Nanobody mutations at a loop and helix surface of protein-L-isoaspartate O-methyltransferase

A loop leucine, with a glutamate beside it, marked the site examined on protein-L-isoaspartate O-methyltransferase from Sphingomonadales. All structures and effects described here were predicted by modelling, and none was tested experimentally.

Target sequence: MIDTATRPIDYAAARRAMIDSQLRTSGVNSTAVLARMLSVPREDHVPASARGHCYMDRAIALDNGGTLAQPVSHGKMLSEARPNLEDSALIVENGSGYLAALVEPMVAKLDTVSAEDAATGKKRGSYSLILIDGAIEACPAALAKRLDENGRMVTGLIEDGVTRLAIGKRQGKDMAFLPVADVALPRLPAFDSPKGWSF

Starting nanobody: QVQLVESGGGLVQPGGSLRLSCVASGFTVSDYAFNWFRQAPGKEREFVAGVGGRSGRTYYADSVKGRFTVSRDDAKNTVYLQMNSLKPEDTGVYYCKRKIYLDPDSLWGQGTQVTVSS

Backbone model:
């Protein structure tokens, strides 16, 4: 009987493999994004039960009811957002803190908010960049008001059952979204449209 | 030697004003973003105000917006925090922090004490 169950996980090797086998091969080529994703220990952002597979290209359910998105989804999101030291950023969290850990050294100021508080207008402030760590059916006016007139929002956008990565800009008090890529991002129920966009 | 040195703190009555300075040595302030933080006794450090990279765009905590102004003087290699209409809640040690793009490590100053007391 050979017992192989006790070998330590080589997280550094898994993280490098994530970069080389998932991100670069999926068109995530931003040097800044790849450097951040190589630097942040993703295993610290998942339950202990998920540490053995947290670098696989799939979403991970969290103990707090949230979801950690696939690595490639965050890679694509940050490639489009291009956070920089001119940004005051707001992240709408999905419970892992991973996107915040990636972004904090890319921006001048970073705030986070729960999806529920973002959707119901409990978060105040003004931001040049809003990142939604998930997919939404609609952006409520309460959240749109947090975005500077010349700022940008990056999110998954659900249209007709299909999720795409989208870049949002203010259009008066509303948002205008441009879908730019297919993406797998977990749905955030707090942003469900009761009436539907296609109705 | 790379460092940040804060000065300008002191004791002031409510409603008064102070200007804090954060002088950089060993690097040029225009290349970086800077944040001011404060820490009251027994509490965690909290963000107060910041100035972004080359544009000099400024950001403020809600509790200080309209009362505090952050600025950067590249000729003097200094970041300032002008604090007006001071309240006892503003009491604490004020720290200047440099942000480097993509670098999670930070350079902090040693802090300067601000006490607002009647």
């Amino acid at each position: 009987m050979i017992d192989t169950a006790t070998r330590p996980i080589d997280y550094a090797a898994a993280r490098r493999a994530m970069i080389d086998s998932q991100l670069r091969t999926s068109g995530v080529n931003s040097t800044a994004v790849l450097a951040r994703m190589l630097s942040v220990p993703r295993e610290d952002h998942v339950p202990a039960s998920a540490r053995g597979h947290c670098y696989m290209d799939r979403a991970i359910a969290l103990d707090n009811g949230g979801t950690l998105a696939q690595p490639v989804s965050h890679g694509k999101m940050l490639s489009e957002a291009r956070p920089n030291l001119e940004d005051s950023a707001l992240i709408v969290e999905n419970g892992s803190g991973y996107l915040a850990a990636l972004v904090e050294p890319m921006v001048a100021k970073l705030d986070t908010v729960s999806a529920e508080d973002a959707a119901t207008g409990k978060k105040r402030g003004s931001y040049s960049l809003i990142l939604i760590d998930g997919a939404i059916e609609a952006c409520p006016a309460a959240l749109a008001k947090r975005l500077d007139e010349n700022g940008r929002m990056v999110t998954g956008l659900i249209e007709d059952g299909v999720t795409r990565l989208a870049i949002g800009k203010r259009q008066g008090k509303d948002m205008a979204f441009l879908p730019v890529a297919d993406v797998a991002l977990p749905r955030l129920p707090a942003f469900d449209s009761p009436k539907g966009w296609s109705f | 030697q790379v460092q940040l040195v804060e000065s300008g703190g002191g004791l002031v009555q409510p409603g008064g004003s102070l200007r804090l300075s954060c002088v950089a040595s060993g690097f040029t302030v225009s290349d970086y973003a800077f944040n001011w933080f404060r820490q009251a006794p027994g509490k965690e450090r909290e963000f107060v105000a910041g100035v972004g990279g080359r544009s000099g765009r400024t950001y403020y905590a809600d509790s200080v917006k309209g009362r505090f102004t952050v600025s950067r003087d590249d000729a003097k290699n200094t970041v300032y925090l002008q604090m007006n209409s001071l309240k006892p809640e503003d009491t604490g040690v004020y720290y200047c922090k440099r942000k480097i793009y993509l670098d999670p490590d930070s350079l902090w100053g040693q802090g300067t004490q601000v006490t607002v007391s009647s």

Residues were numbered sequentially along each chain, not by an antibody scheme. Initially, all three binder CDRs met the target leucine, L85. CDR2 followed target residues L85 to S88, while CDR3 lay against the helical target residues E104 to M106. Each variant was made from, and compared with, the template, meaning the best binder so far.

Variant 1. Binding with G52->L + S55->T + K97->V + L102->S was predicted to worsen sharply. In the template, binder S55 hydrogen-bonded to target E86, binder K97 paired with target E104, and binder L102 rested against target A32, R36 and M106. The variant could not be placed reliably. Losing a charge pair and a hydrophobic side chain may have contributed, but no mutation was isolated.

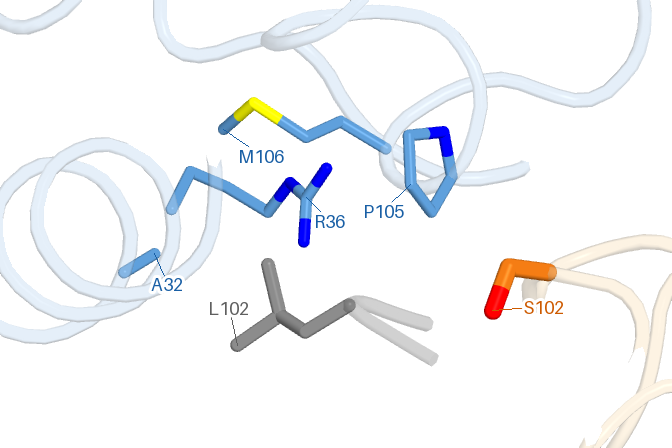
L102->S overlaid on the template pose, with the old side chain gray, the new one orange and target A32, R36, P105 and M106 blue. Each close-up shows one of several predicted models, with close polar atoms joined by dashes; a bond that most other predictions lack is treated as absent in the text.

Variant 2. The computed effect of Y59->F + L102->S on binding was strongly negative. Binder Y59, in CDR2, had hydrogen-bonded to the backbone of target E86 and lain against target D87, S88 and A108. Phenylalanine kept the ring without the hydroxyl, and no dependable complex emerged. The recurrence of L102->S cast suspicion on that mutation without establishing its role.

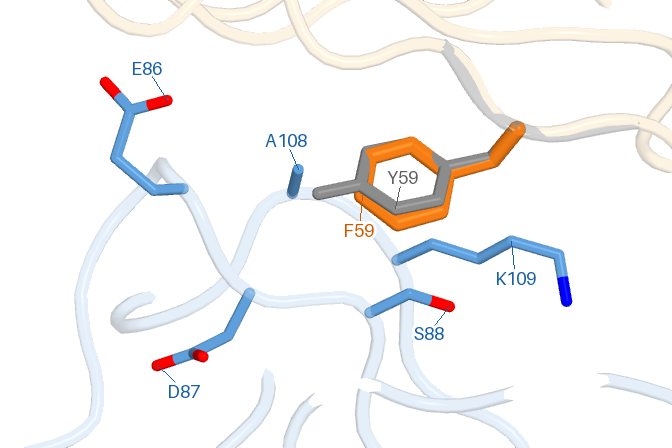
Y59->F overlaid on the template pose near target E86, S88 and A108.

Variant 3. Our model suggested that A33->I + G53->Y + S55->E + G56->N severely hindered recognition of the target. Binder A33, in CDR1, had fitted against target L85 and A108, and binder G53 had shared a backbone hydrogen bond with that leucine. The binding mode became uncertain, perhaps because larger side chains crowded this close approach or the new glutamate repelled target E86.

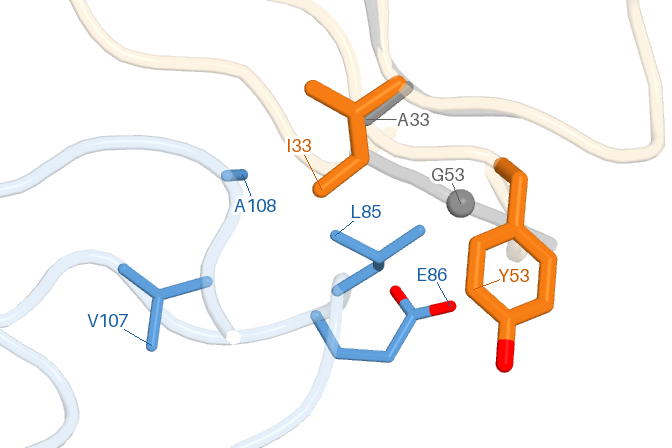
G53->Y + A33->I overlaid on the template pose near target L85, E86 and A108.

Variant 4. The modelled interaction between the target and the Y59->P + Y101->F variant suffered greatly. Binder Y101, in CDR3, had contacted target A32, L85 and M106 and hydrogen-bonded to the backbone of target P83. No convincing arrangement remained. Phenylalanine lacked the hydroxyl, while proline at binder position 59 removed an aromatic ring and may have distorted the strand.

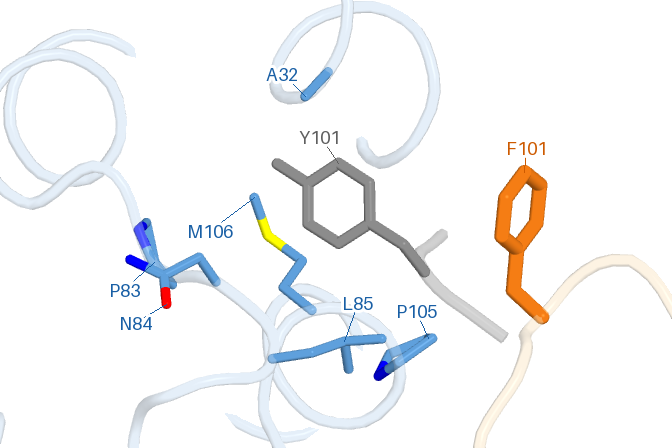
Y101->F overlaid on the template pose near target P83, L85 and M106.

Variant 5. The binder was given G53->A + Y59->F, and the predicted outcome was a steep decline in binding. Both original residues had hydrogen-bonded to the target backbone, at L85 and E86 respectively. Adding a methyl group and removing a hydroxyl left the nanobody without a well-defined position. The contacts did not explain so large an effect.

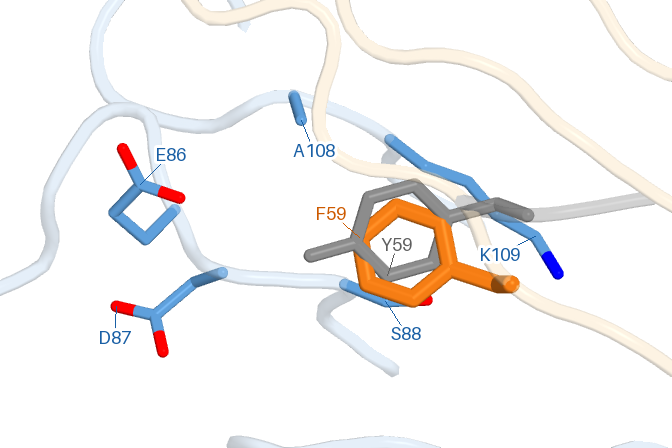
Y59->F beside target E86, D87, S88, A108 and K109.

Variant 6. The Y59->F + I100->P change seemed, in the model, to hurt badly. Binder I100, in CDR3, had only grazed target L85 and P105, so little direct contact was at stake there, yet no trustworthy complex was obtained. Proline restricts backbone geometry, but its effect could not be separated from that of the change at binder position 59.

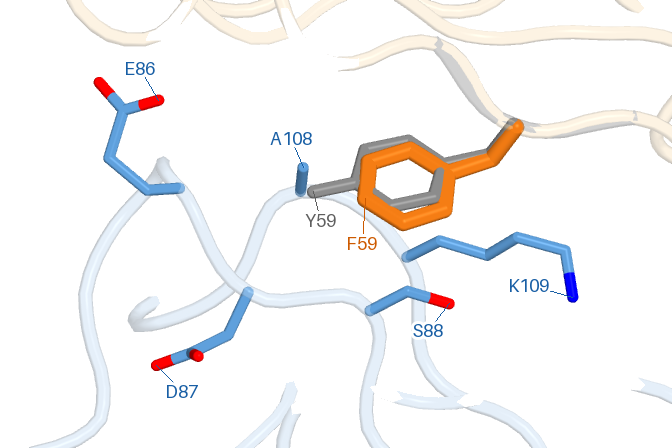
Y59->F overlaid on the template pose near target E86, S88 and K109.

Variant 7. Predicted binding with R57->A + I100->E + L102->G + P104->S worsened greatly. Binder R57 had formed a salt bridge with target D148, while binder L102 and P104 had met target P105 through a backbone hydrogen bond and packing, respectively. The variant found no clear orientation. It had lost a positive charge and nonpolar surface, and its CDR3 was probably more flexible.

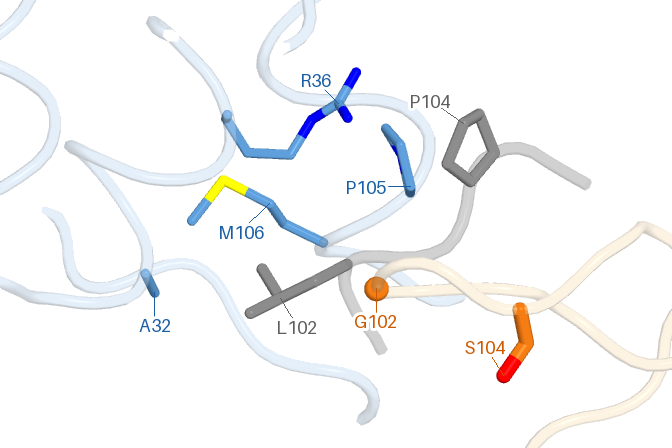
L102->G + P104->S overlaid on the template pose near target A32, R36, P105 and M106.

Variant 8. The effect of Y59->N + L102->Y on modelled binding was strongly negative. Asparagine offered less surface to target S88 and A108 than the original ring, while tyrosine may have been too bulky for the space beside target A32, R36 and M106. With no reliable placement, neither explanation could be checked, and the starting design remained the template.

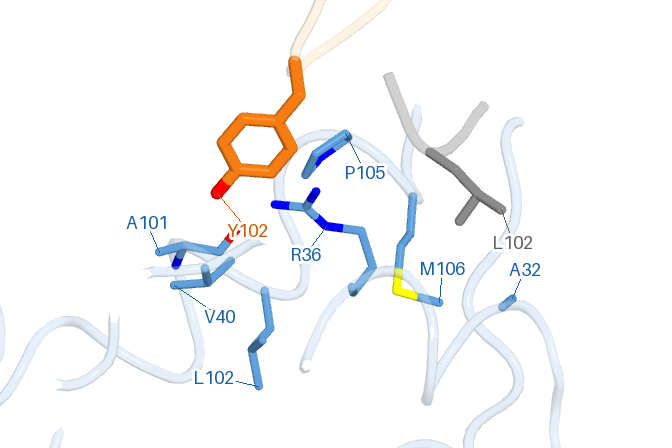
Binder L102->Y overlaid on the template pose near target A32, R36, V40 and M106.

Variant 9. Our model suggested that G52->A + Y59->W enhanced recognition of the target. Binder G52 had only brushed the target, whereas alanine packed against target E86. Tryptophan kept the contacts with target S88 and A108 but gave up the one with D87 and the hydrogen bond to the E86 backbone. Nonpolar packing may have outweighed those losses, although neither mutation was tested alone. Both were carried forward.

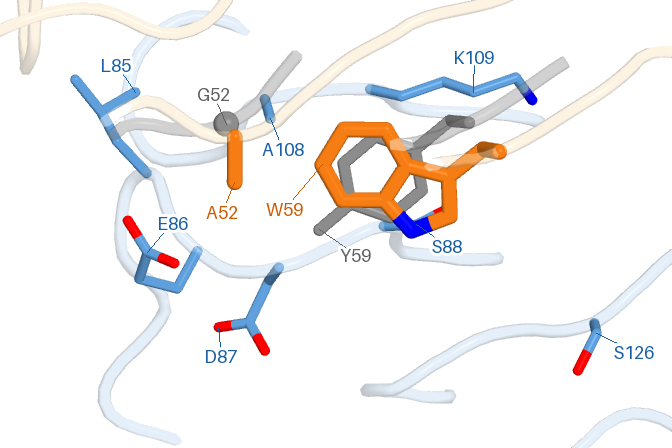
Y59->W + G52->A beside target L85, E86, S88 and A108.

Variant 10. The computed interaction between the target and the R54->K + Y101->R variant suffered severely. Binder R54 had met target E86 through packing and a backbone hydrogen bond, and binder Y101 had lain against target A32, L85 and M106. No credible complex resulted. Lysine preserved the charge at its position, whereas the new arginine brought charge to a nonpolar patch, a plausible mismatch.

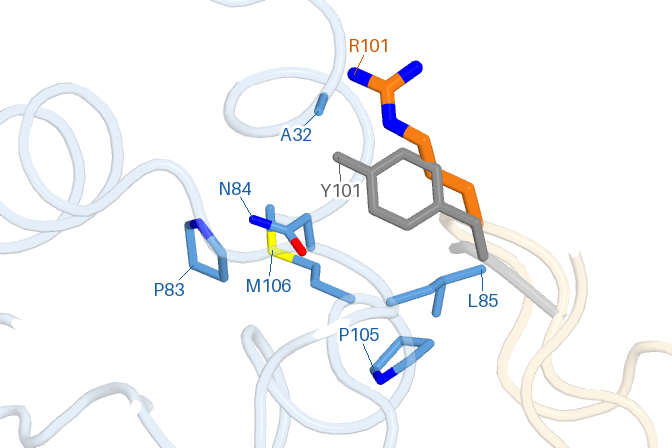
Y101->R beside target A32, L85, P105 and M106.

Variant 11. The binder received G53->A + R57->K + W59->F + I100->P, and the predicted outcome was an improvement in binding. Binder A53 gained packing and a backbone hydrogen bond with target L85. Binder K57 formed a salt bridge with target D148, whereas the template's arginine had bonded to the backbone of target E86. Binder F59 added target K109 to the ring's contacts, and binder P100 and K99 settled against target P105. Binder R54 and S55 lost their hydrogen bonds to target E86. All four mutations entered the template. Binder A53, F59 and P100 had fared poorly in variants 5 and 6, suggesting that their value depended on the accompanying residues, possibly binder A52 or K57.

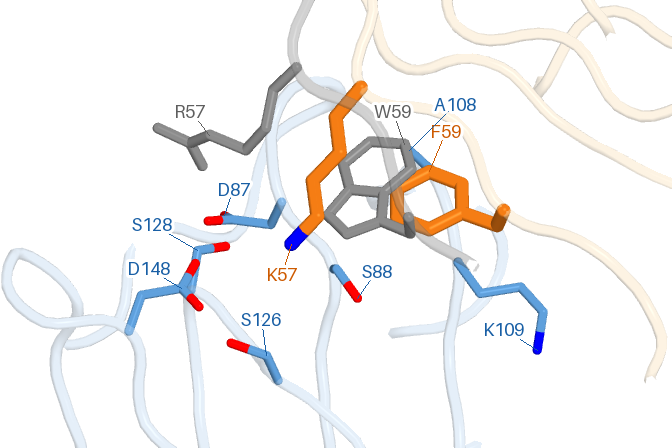
W59->F + R57->K beside target S88, A108, K109 and D148.

Variant 12. The S55->L + S106->D change seemed to help predicted binding. Neither binder position, in CDR2 and CDR3 respectively, touched the target consistently before or after mutation. Elsewhere, binder K57 gained a hydrogen bond to the backbone of target S126, and binder K99 lost packing against target E104. The contacts gave no clear explanation, and the benefit may have been indirect. Both mutations were kept.

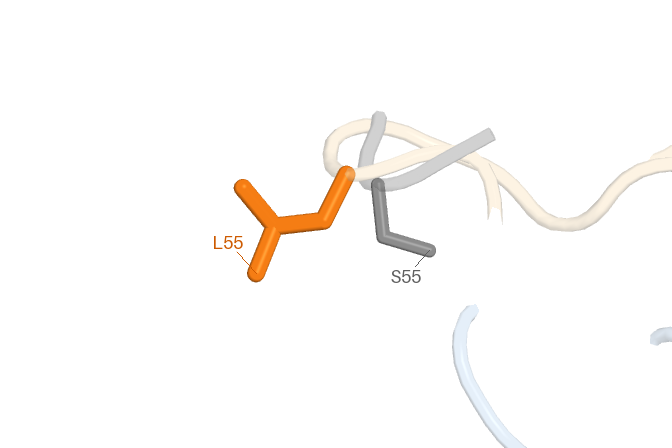
S55->L, with no target residue near enough to be drawn.

Variant 13. Binding with A33->P + Y101->N was predicted to worsen drastically. Binder A33 had contacted target L85 and A108, while binder Y101 had covered target L85 and M106 and shared a backbone hydrogen bond with target P105. The variant had no settled binding mode. Asparagine probably could not replace the aromatic surface, and proline may have altered CDR1.

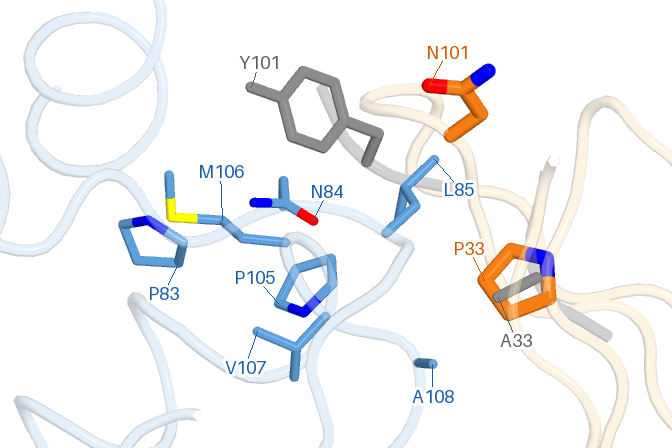
Y101->N + A33->P beside target L85, P105, M106 and A108.

Variant 14. The computed effect of A52->S + F59->Y on binding was negative. Binder S52 and the backbones of binder R54 and L55 gained hydrogen bonds to target E86. However, binder R54 lost its salt bridge to that glutamate, binder K57 lost its bond to target S126, and the ring at binder position 59 no longer packed against target A108. The added hydroxyls apparently shifted CDR2 at a cost that the new bonds did not repay.

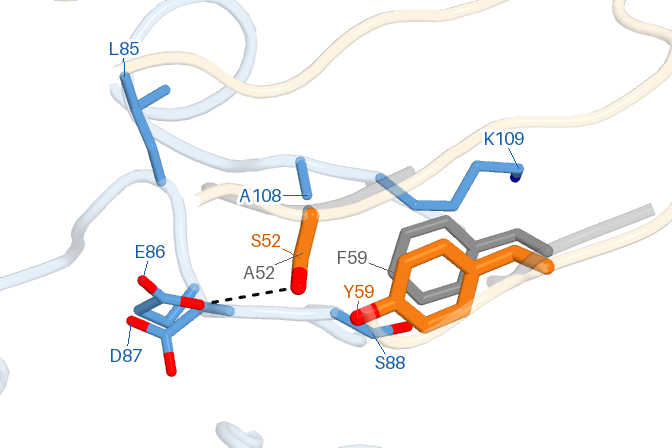
F59->Y + A52->S beside target E86, S88, A108 and K109.

Variant 15. Our model suggested that K57->L + F59->D greatly hindered recognition of the target. Leucine could not reproduce the lysine's polar bonds to target S126 and D148, and aspartate removed the ring that had spanned target S88, A108 and K109. No reliable complex was found, despite the possibility of pairing the new acid with target K109.

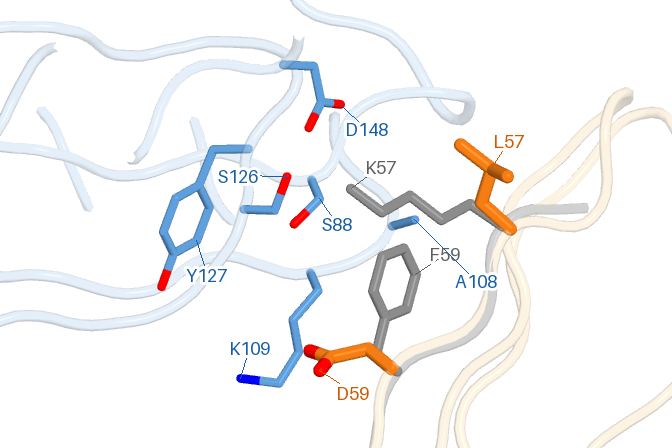
K57->L + F59->D overlaid on the template pose near target S88, K109, S126 and D148.

The best design overall was variant 12, which had a confidently modelled interface and was predicted to bind far better than the starting nanobody. It differed from the start by G52->A + G53->A + S55->L + R57->K + Y59->F + I100->P + S106->D.

Final nanobody: QVQLVESGGGLVQPGGSLRLSCVASGFTVSDYAFNWFRQAPGKEREFVAGVAARLGKTFYADSVKGRFTVSRDDAKNTVYLQMNSLKPEDTGVYYCKRKPYLDPDDLWGQGTQVTVSS

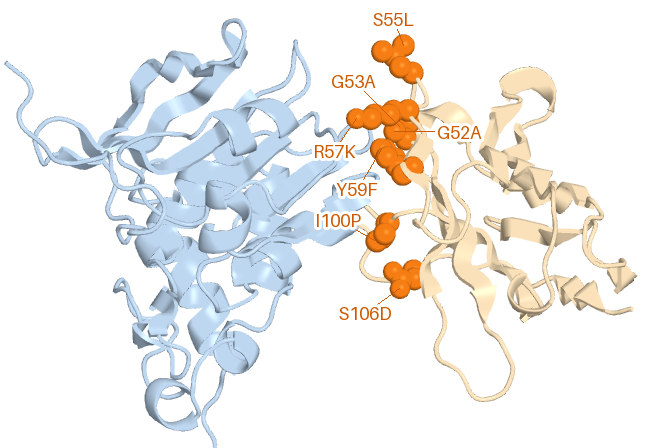
The final complex, with the target pale blue, the binder pale orange and side chains that differ from the start as orange spheres.

For this target, the predictions favored small nonpolar side chains against the L85 and E86 loop, supplied by alanine at binder positions 33, 52 and 53. They also favored an aromatic ring at binder position 59 over target S88, A108 and K109, with phenylalanine in the best combination. In CDR3, binder P100, Y101 and L102 provided hydrophobic cover for target P105, L85, M106 and A32. Around this packing, positively charged binder R54, K57 and K99 paired with target E86, D148 and E104, respectively. Binder N35 and F47 kept their contacts with target A108 and K109 but, like binder K99, were never varied.

The predictions disfavored combinations that put bulky residues at binder positions 33, 52 or 53, removed the ring at 59 or the charge at 57, or replaced binder Y101 or L102. Extra hydrogen bonds to target E86 did not ensure better predicted binding. Because every variant combined mutations, these preferences were inferences, best applied as a set of compatible residues.